# Antibody Fv designs against a SocA-like Panacea domain

The binder covered a mostly helical surface, where acidic side chains lay among aromatic ones beside a short loop. That surface belongs to the antitoxin SocA-like Panacea domain-containing protein from Eubacteriales.

Target sequence: MEKDFEKSLNPHLQKAIDDYVQGEKDSVSYLDCLWGEVYGSINSDLWSGCLTAEQADYLRKKYLYAQEQEPKMDMKL

Starting Fv: VH: EVQLVESGGGLVQPKGSLKLSCAASGFTFSSFWMNWVRQAPGKGLEWVARILSKRNSYVTYYADSVKDRFTISRDDSQSMLYLQMNNLKTEDTAMYYCVRFGFQYWGQGTSVTVSS VL: DIQMTQSPASLSASVGETVTITCRASGNIGGSVAWFQQKQGKSPQLLVYNSNILLDGVPSRFSGSGSGTQYSLKINSLQPEDFGSYYCQHIRDEPRTFGGGTKLEIK

Predicted starting complex, target first:
Amino acid sequence: MEKDFEKSLNPHLQKAIDDYVQGEKDSVSYLDCLWGEVYGSINSDLWSGCLTAEQADYLRKKYLYAQEQEPKMDMKL
Amino acid sequence: EVQLVESGGGLVQPKGSLKLSCAASGFTFSSFWMNWVRQAPGKGLEWVARILSKRNSYVTYYADSVKDRFTISRDDSQSMLYLQMNNLKTEDTAMYYCVRFGFQYWGQGTSVTVSS
Amino acid sequence: DIQMTQSPASLSASVGETVTITCRASGNIGGSVAWFQQKQGKSPQLLVYNSNILLDGVPSRFSGSGSGTQYSLKINSLQPEDFGSYYCQHIRDEPRTFGGGTKLEIK
């Protein structure tokens, strides 16, 4: 389940996340590239003020540091 | 504080065998794809092998130079990565690094010397 | 397999100078290049991901660029701590080949 703010991510960040998630499932050979795109896109949106520090940390833990944290259930609202 | 600590290096004769270990801590080891990278004395870096996580069925990949001689494996319950090296050659002489997926975190390396 | 041809193999420069290190891939890798710094006796450290994404903590005097088969790492205003060896790596496919390295020495 995703948090409410994840439903309104900038398109480039959403695409980077989607590509990484799918690439991991498919065991693609270029997964390191996809990881780097997520890393760079989170940092860019944090710097530009599109993400808060808490949101950036949530996305990093959920997608880049796999299985360290479960998403919060309030994402359905 | 991600830590990777390699061990098991040493001197070995050609055609011999050696098993390297890497103890991981500070992260959820079972979730990460893992790599071995080596560096011959005075030479550049050479990627050796990768093993995927349990979610990805532990699929392995090898450099052509070591294929069929080296076996990468892992024990997620002990947070350990391994490299079984068989039929060793003098060109396998190198510092061997344990490297986490993303290549941001490297161990300090363990030295392997293959000499008659 | 994609090979990475790195040049120059060695480079001498003074503090304050700007240097450029290049890598050519044997096939199109779509920006899938990482750059590493290695100081004598130490493990490599990742500087740049996907040709132009600096990792946190890497000084802004480092920059990466390129596309297709041609990639560069530029270091503006060299500092004493920048001397060491540099490697590119493609991260597009298996095997993950590295360039041959560039040793950056103080002039």

All structures and binding outcomes here were computed rather than measured. Numbering is sequential along each chain. Binder residues carry the prefix VH or VL, and all others are the target's.

## CDR-L3, CDR-H2 and the target's acidic residues

Bearing VL R96->Y, the binder was predicted to bind much less strongly than the starting design. In CDR-L3, the arginine had formed a salt bridge with D32 and a hydrogen bond to the backbone of S29. Tyrosine cannot supply that charge, which may be why the variant had no reliable placement on the target. The starting design remained the current lead.

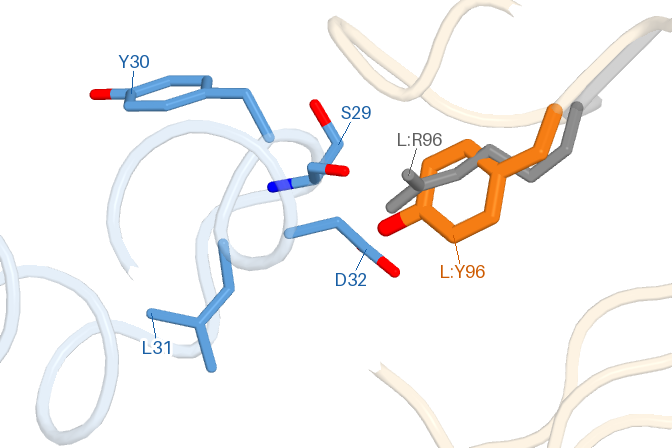
VL R96->Y laid onto the earlier pose near S29, Y30, L31 and D32, with the old side chain gray, the new one orange and target residues blue. In every panel, a dashed line is a polar contact in that particular model; only those that persist from model to model count as bonds in the text.

The VH S53->K + VL R96->Y variant performed far better than the current lead in the prediction. In CDR-H2, the serine had only grazed E24, whereas lysine packed against it and formed a salt bridge. VL Y96 kept the hydrogen bond to the S29 backbone but gave up the bridge to D32. Elsewhere, D32 gained a hydrogen bond from the VH G102 backbone and packing from VH F103, VL S32 met C33, and VH N56 lost a hydrogen bond to E24.

Since the tyrosine alone had been harmful, the lysine appeared to make the difference, plausibly by reaching an acid that serine could not pair with. It was never tried alone. Both mutations were carried forward.

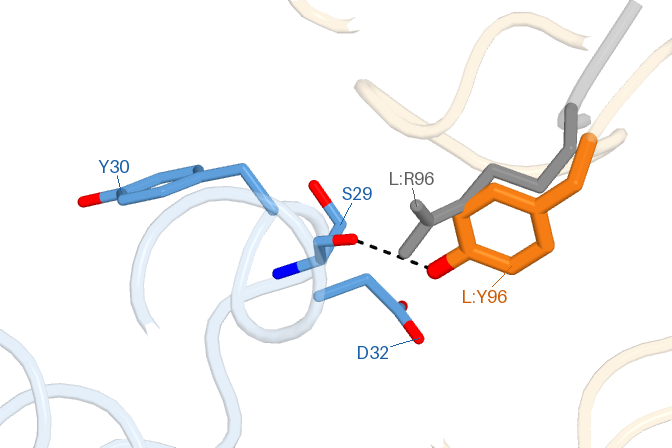
VL R96->Y beside target S29, Y30 and D32.

## The CDR-H1 edge and the CDR-H3 core

Per the model, VH T28->I probably left affinity about the same. The threonine in CDR-H1 had made no lasting contact, while isoleucine lay against Q67 and E68. Hydrophobic packing on such polar edge residues may be worth little, and the mutation was not kept.

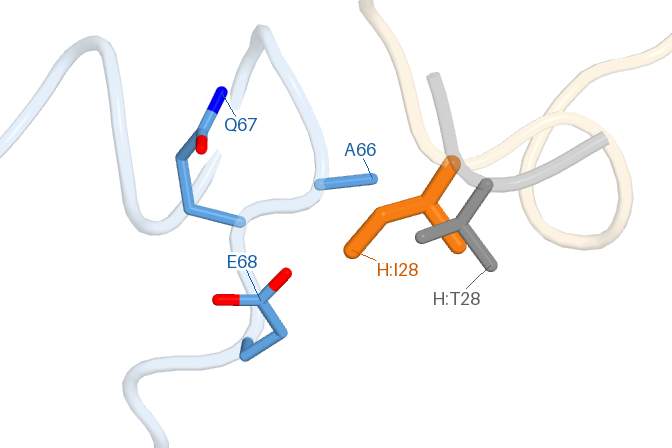
VH T28->I beside target A66, Q67 and E68.

VH F101->P + VL R92->Y made predicted binding far worse. The CDR-H3 phenylalanine had nestled among Y20, L31, D32 and W35, and the backbone of the CDR-L3 arginine had hydrogen-bonded to S29. No dependable complex emerged for the variant. Proline would remove the aromatic surface and constrain the loop, but either mutation could have been responsible.

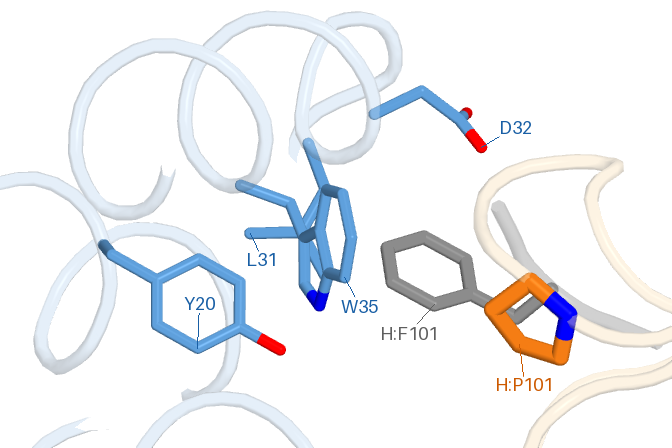
VH F101->P laid onto the earlier pose among target Y20, L31, D32 and W35.

VH F101->W + VL R92->L amounted to a large loss for modelled binding. The binding mode was again uncertain, leaving no new contacts to read. Tryptophan is aromatic but may be too bulky for the space that phenylalanine filled, although its effect could not be separated from the leucine's. Neither this pair nor the previous one was kept.

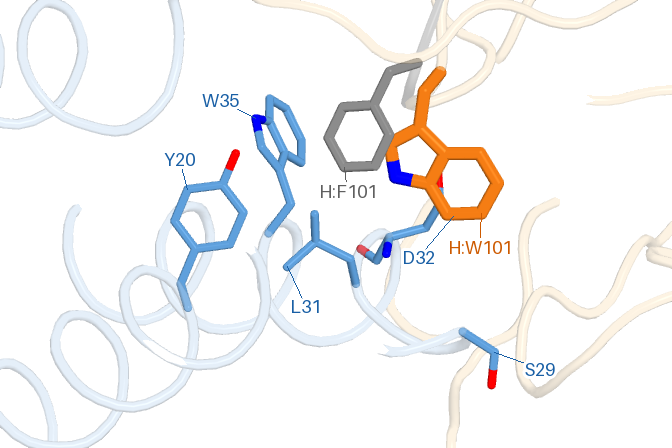
VH F101->W laid onto the earlier pose near target Y20, S29, L31, D32 and W35.

## Around the target's loop and the following helix

With VH F27->R + VH R50->H, the binder was expected to bind much less strongly. VH F27 in CDR-H1 had no stable contact, but VH R50 in CDR-H2 had formed the remaining salt bridge to D32. The variant could not be placed with confidence. The shorter, mostly neutral histidine was the likelier cause, though no design isolated it.

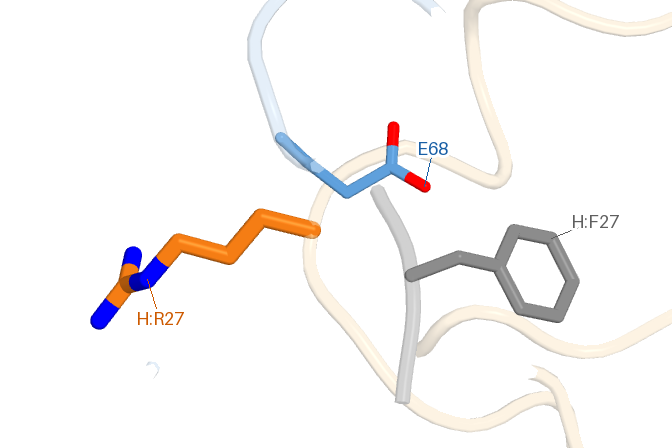
VH F27->R laid onto the earlier pose, with target E68.

Against the target, the VL N50->G + VL D56->N variant was computed to perform far worse than the current lead. In CDR-L2, VL N50 had packed against C33 and G36 and hydrogen-bonded to E37 and the C33 backbone. Glycine hardly reached C33. VL N56 preserved the aspartate's hydrogen bonds to Y39 and N43 and added packing on Y39.

Nearby, VL Y49 lost its hydrogen bond to the D32 backbone, and VL I53 came away from Y39 and G40. The pattern pointed toward the glycine without proving it, and the current lead stayed unchanged.

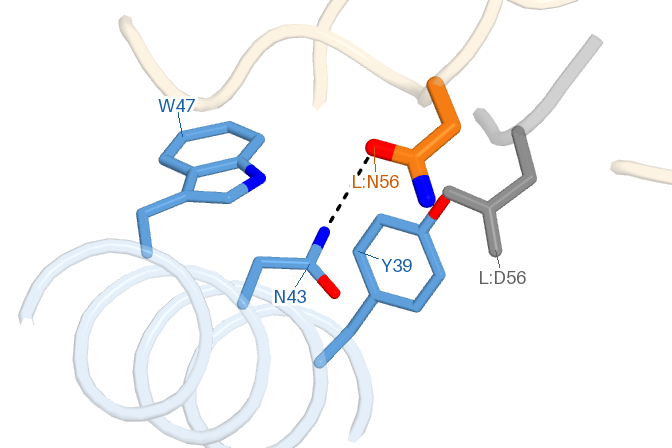
VL D56->N beside target Y39, N43 and W47.

According to the model, VL L55->M + VL D93->L probably lowered affinity sharply. The CDR-L2 leucine had only brushed Y39, while the CDR-L3 aspartate had packed against S29 and hydrogen-bonded to it. The variant gave no trustworthy pose and was dropped. A leucine side chain cannot make the aspartate's hydrogen bond, which offered one possible explanation.

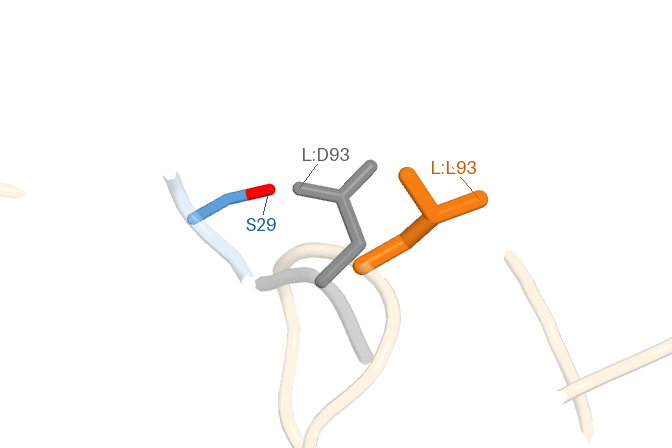
VL D93->L laid onto the earlier pose beside target S29.

VH W33->Y made the modelled binding worse. The CDR-H1 tryptophan had spanned S27 and L31, but tyrosine reached only L31, and VH F103 lost its packing on D32. The broader indole ring seemed better able to cover this junction of loop and helix, and tryptophan stayed.

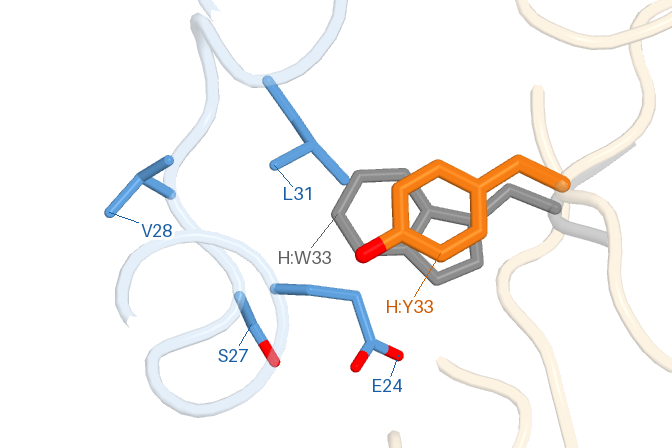
VH W33->Y beside target E24, S27, V28 and L31.

VL R92->W came out as a large predicted loss for binding, with no well-defined complex. The arginine's contact with S29 had run through its backbone, so the contacts did not explain the result. Every replacement tried here was uncharged and came with a large loss, which gave further reason not to blame the earlier paired designs on VH F101 substitutions alone.

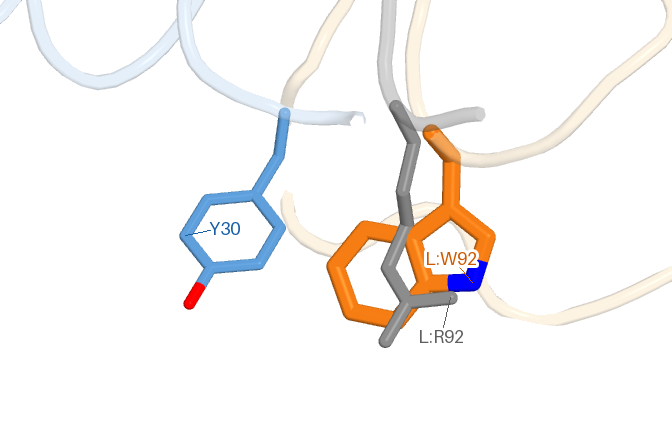
VL R92->W laid onto the earlier pose beside target Y30.

## CDR-H1 and the target's aromatic patch

Carrying VH F27->I, the binder was predicted to bind with about the same strength. Neither side chain made steady contact with the target, so this hydrophobic exchange apparently had little to act on. The current lead kept its phenylalanine.

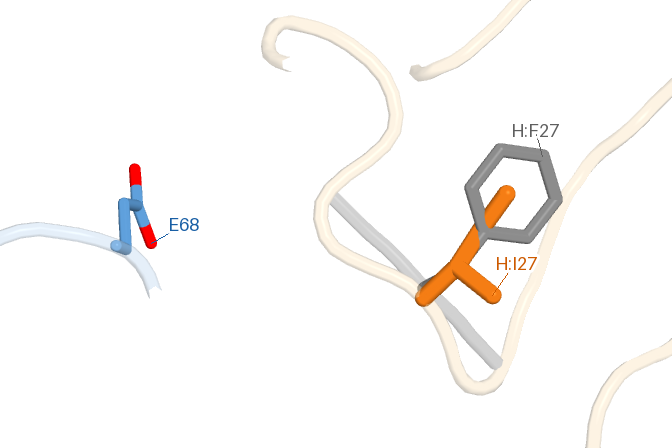
VH F27->I with target E68.

The VL L55->M + VL E94->Y variant outperformed the current lead in the prediction. Methionine packed against both W35 and Y39, where leucine had scarcely met Y39. In CDR-L3, tyrosine rested against S29, which glutamate had only skimmed.

A flexible methionine suits aromatic neighbors, and removing a glutamate may help against an acidic surface, but the credit could not be divided. The result also suggested that VL D93->L had driven the earlier loss involving this methionine. VL M55 and VL Y94 both entered the current lead.

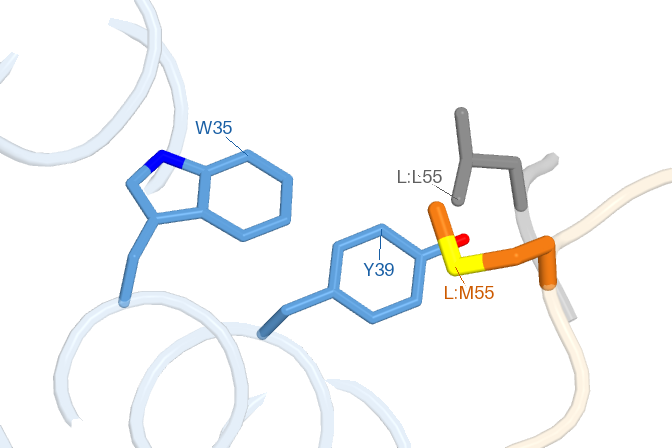
VL L55->M beside target W35 and Y39.

Per the model, VH G102->A probably boosted affinity. This CDR-H3 position kept its backbone hydrogen bond to D32, and the added methyl group met W35. VH Q104 also gained packing on W35 and a hydrogen bond to Y65, while VH F103 left D32 and VL R92 lost its backbone bond to S29. Closer packing around W35, perhaps with a less flexible loop, seemed to outweigh those losses. The alanine was carried forward.

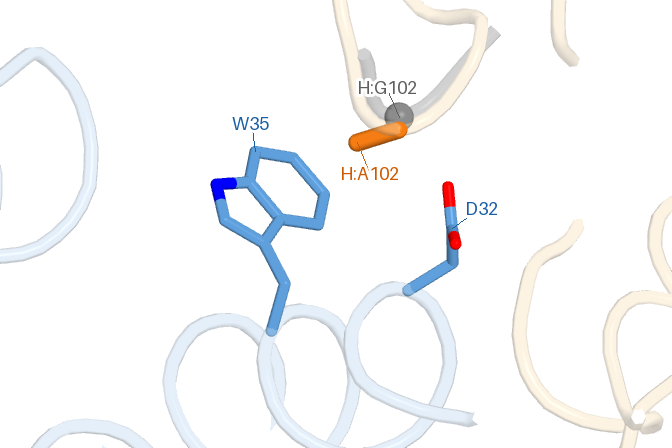
VH G102->A beside target D32 and W35.

## The helix face around target C33

VL N50->D made computed binding worse. Aspartate still packed against C33 and G36, but the asparagine's hydrogen bonds to E37 and the C33 backbone gave way to a bond with the E37 backbone. Its negative charge now sat near that of E37, a likely source of repulsion.

VH R55 also came close to the like-charged K25, and VH Q104 lost its contacts with W35 and Y65. New packing of VL I53 on E37 and VL I91 on C33 evidently did not compensate, and asparagine was retained.

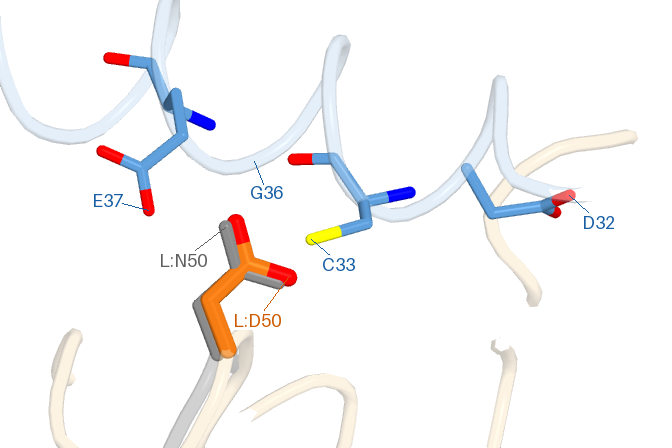
VL N50->D beside target D32, C33, G36 and E37.

VH F101->H + VL S32->F was a large loss for predicted binding. Histidine held on to L31 but not to Y20, D32 or W35. In CDR-L1, phenylalanine kept the serine's contact with C33 and added Y30. VL Y49 gained a hydrogen bond to the D32 backbone, and VH Q104 lost its bond to Y65. The smaller, more polar histidine probably filled the central pocket poorly, though the VL mutation could have contributed. Neither was kept.

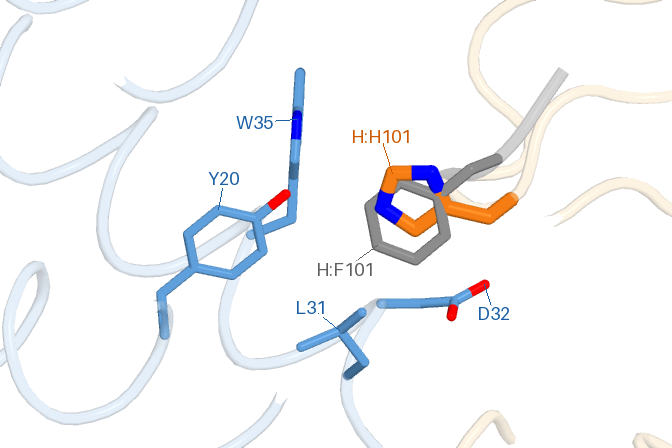
VH F101->H among target Y20, L31, D32 and W35.

## The whole interface

The best design combined VH S53->K + VH G102->A + VL L55->M + VL E94->Y + VL R96->Y. It was predicted to bind far better than the starting Fv, with a confidently modelled interface.

Final Fv: VH: EVQLVESGGGLVQPKGSLKLSCAASGFTFSSFWMNWVRQAPGKGLEWVARILKKRNSYVTYYADSVKDRFTISRDDSQSMLYLQMNNLKTEDTAMYYCVRFAFQYWGQGTSVTVSS VL: DIQMTQSPASLSASVGETVTITCRASGNIGGSVAWFQQKQGKSPQLLVYNSNILMDGVPSRFSGSGSGTQYSLKINSLQPEDFGSYYCQHIRDYPYTFGGGTKLEIK

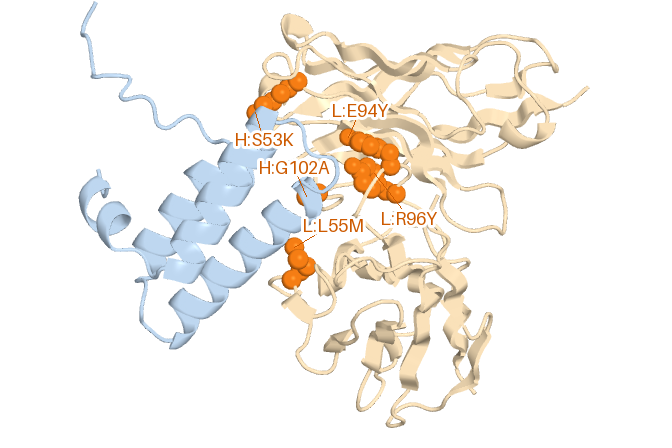
The whole final complex, with the target pale blue, the binder pale orange and side chains that differ from the start as orange spheres.

The predictions favored positive charge facing the target's acids, with VH K53 and VH R55 at E24 and VH R50 at D32. They favored fitted hydrophobic side chains around L31, W35 and Y39: phenylalanine at VH 101, tryptophan at VH 33, a small alanine at VH 102, and methionine at VL 55 when accompanied by VL Y94. Hydrogen bonds completed the interface, from neutral VL N50 to E37, from VL D56 to Y39 and N43, and from VL D93 and VL Y96 to S29.

The predictions disfavored an acid beside E37, a smaller ring at VH 33, tryptophan in place of VL R92, and VL R96->Y without VH K53. Replacing VH F101, VH R50 or VL D93, or trimming VL N50 to glycine, also looked risky, though only paired mutations tested these. Isoleucine at VH 27 or VH 28, on the edge of the site, brought no predicted benefit.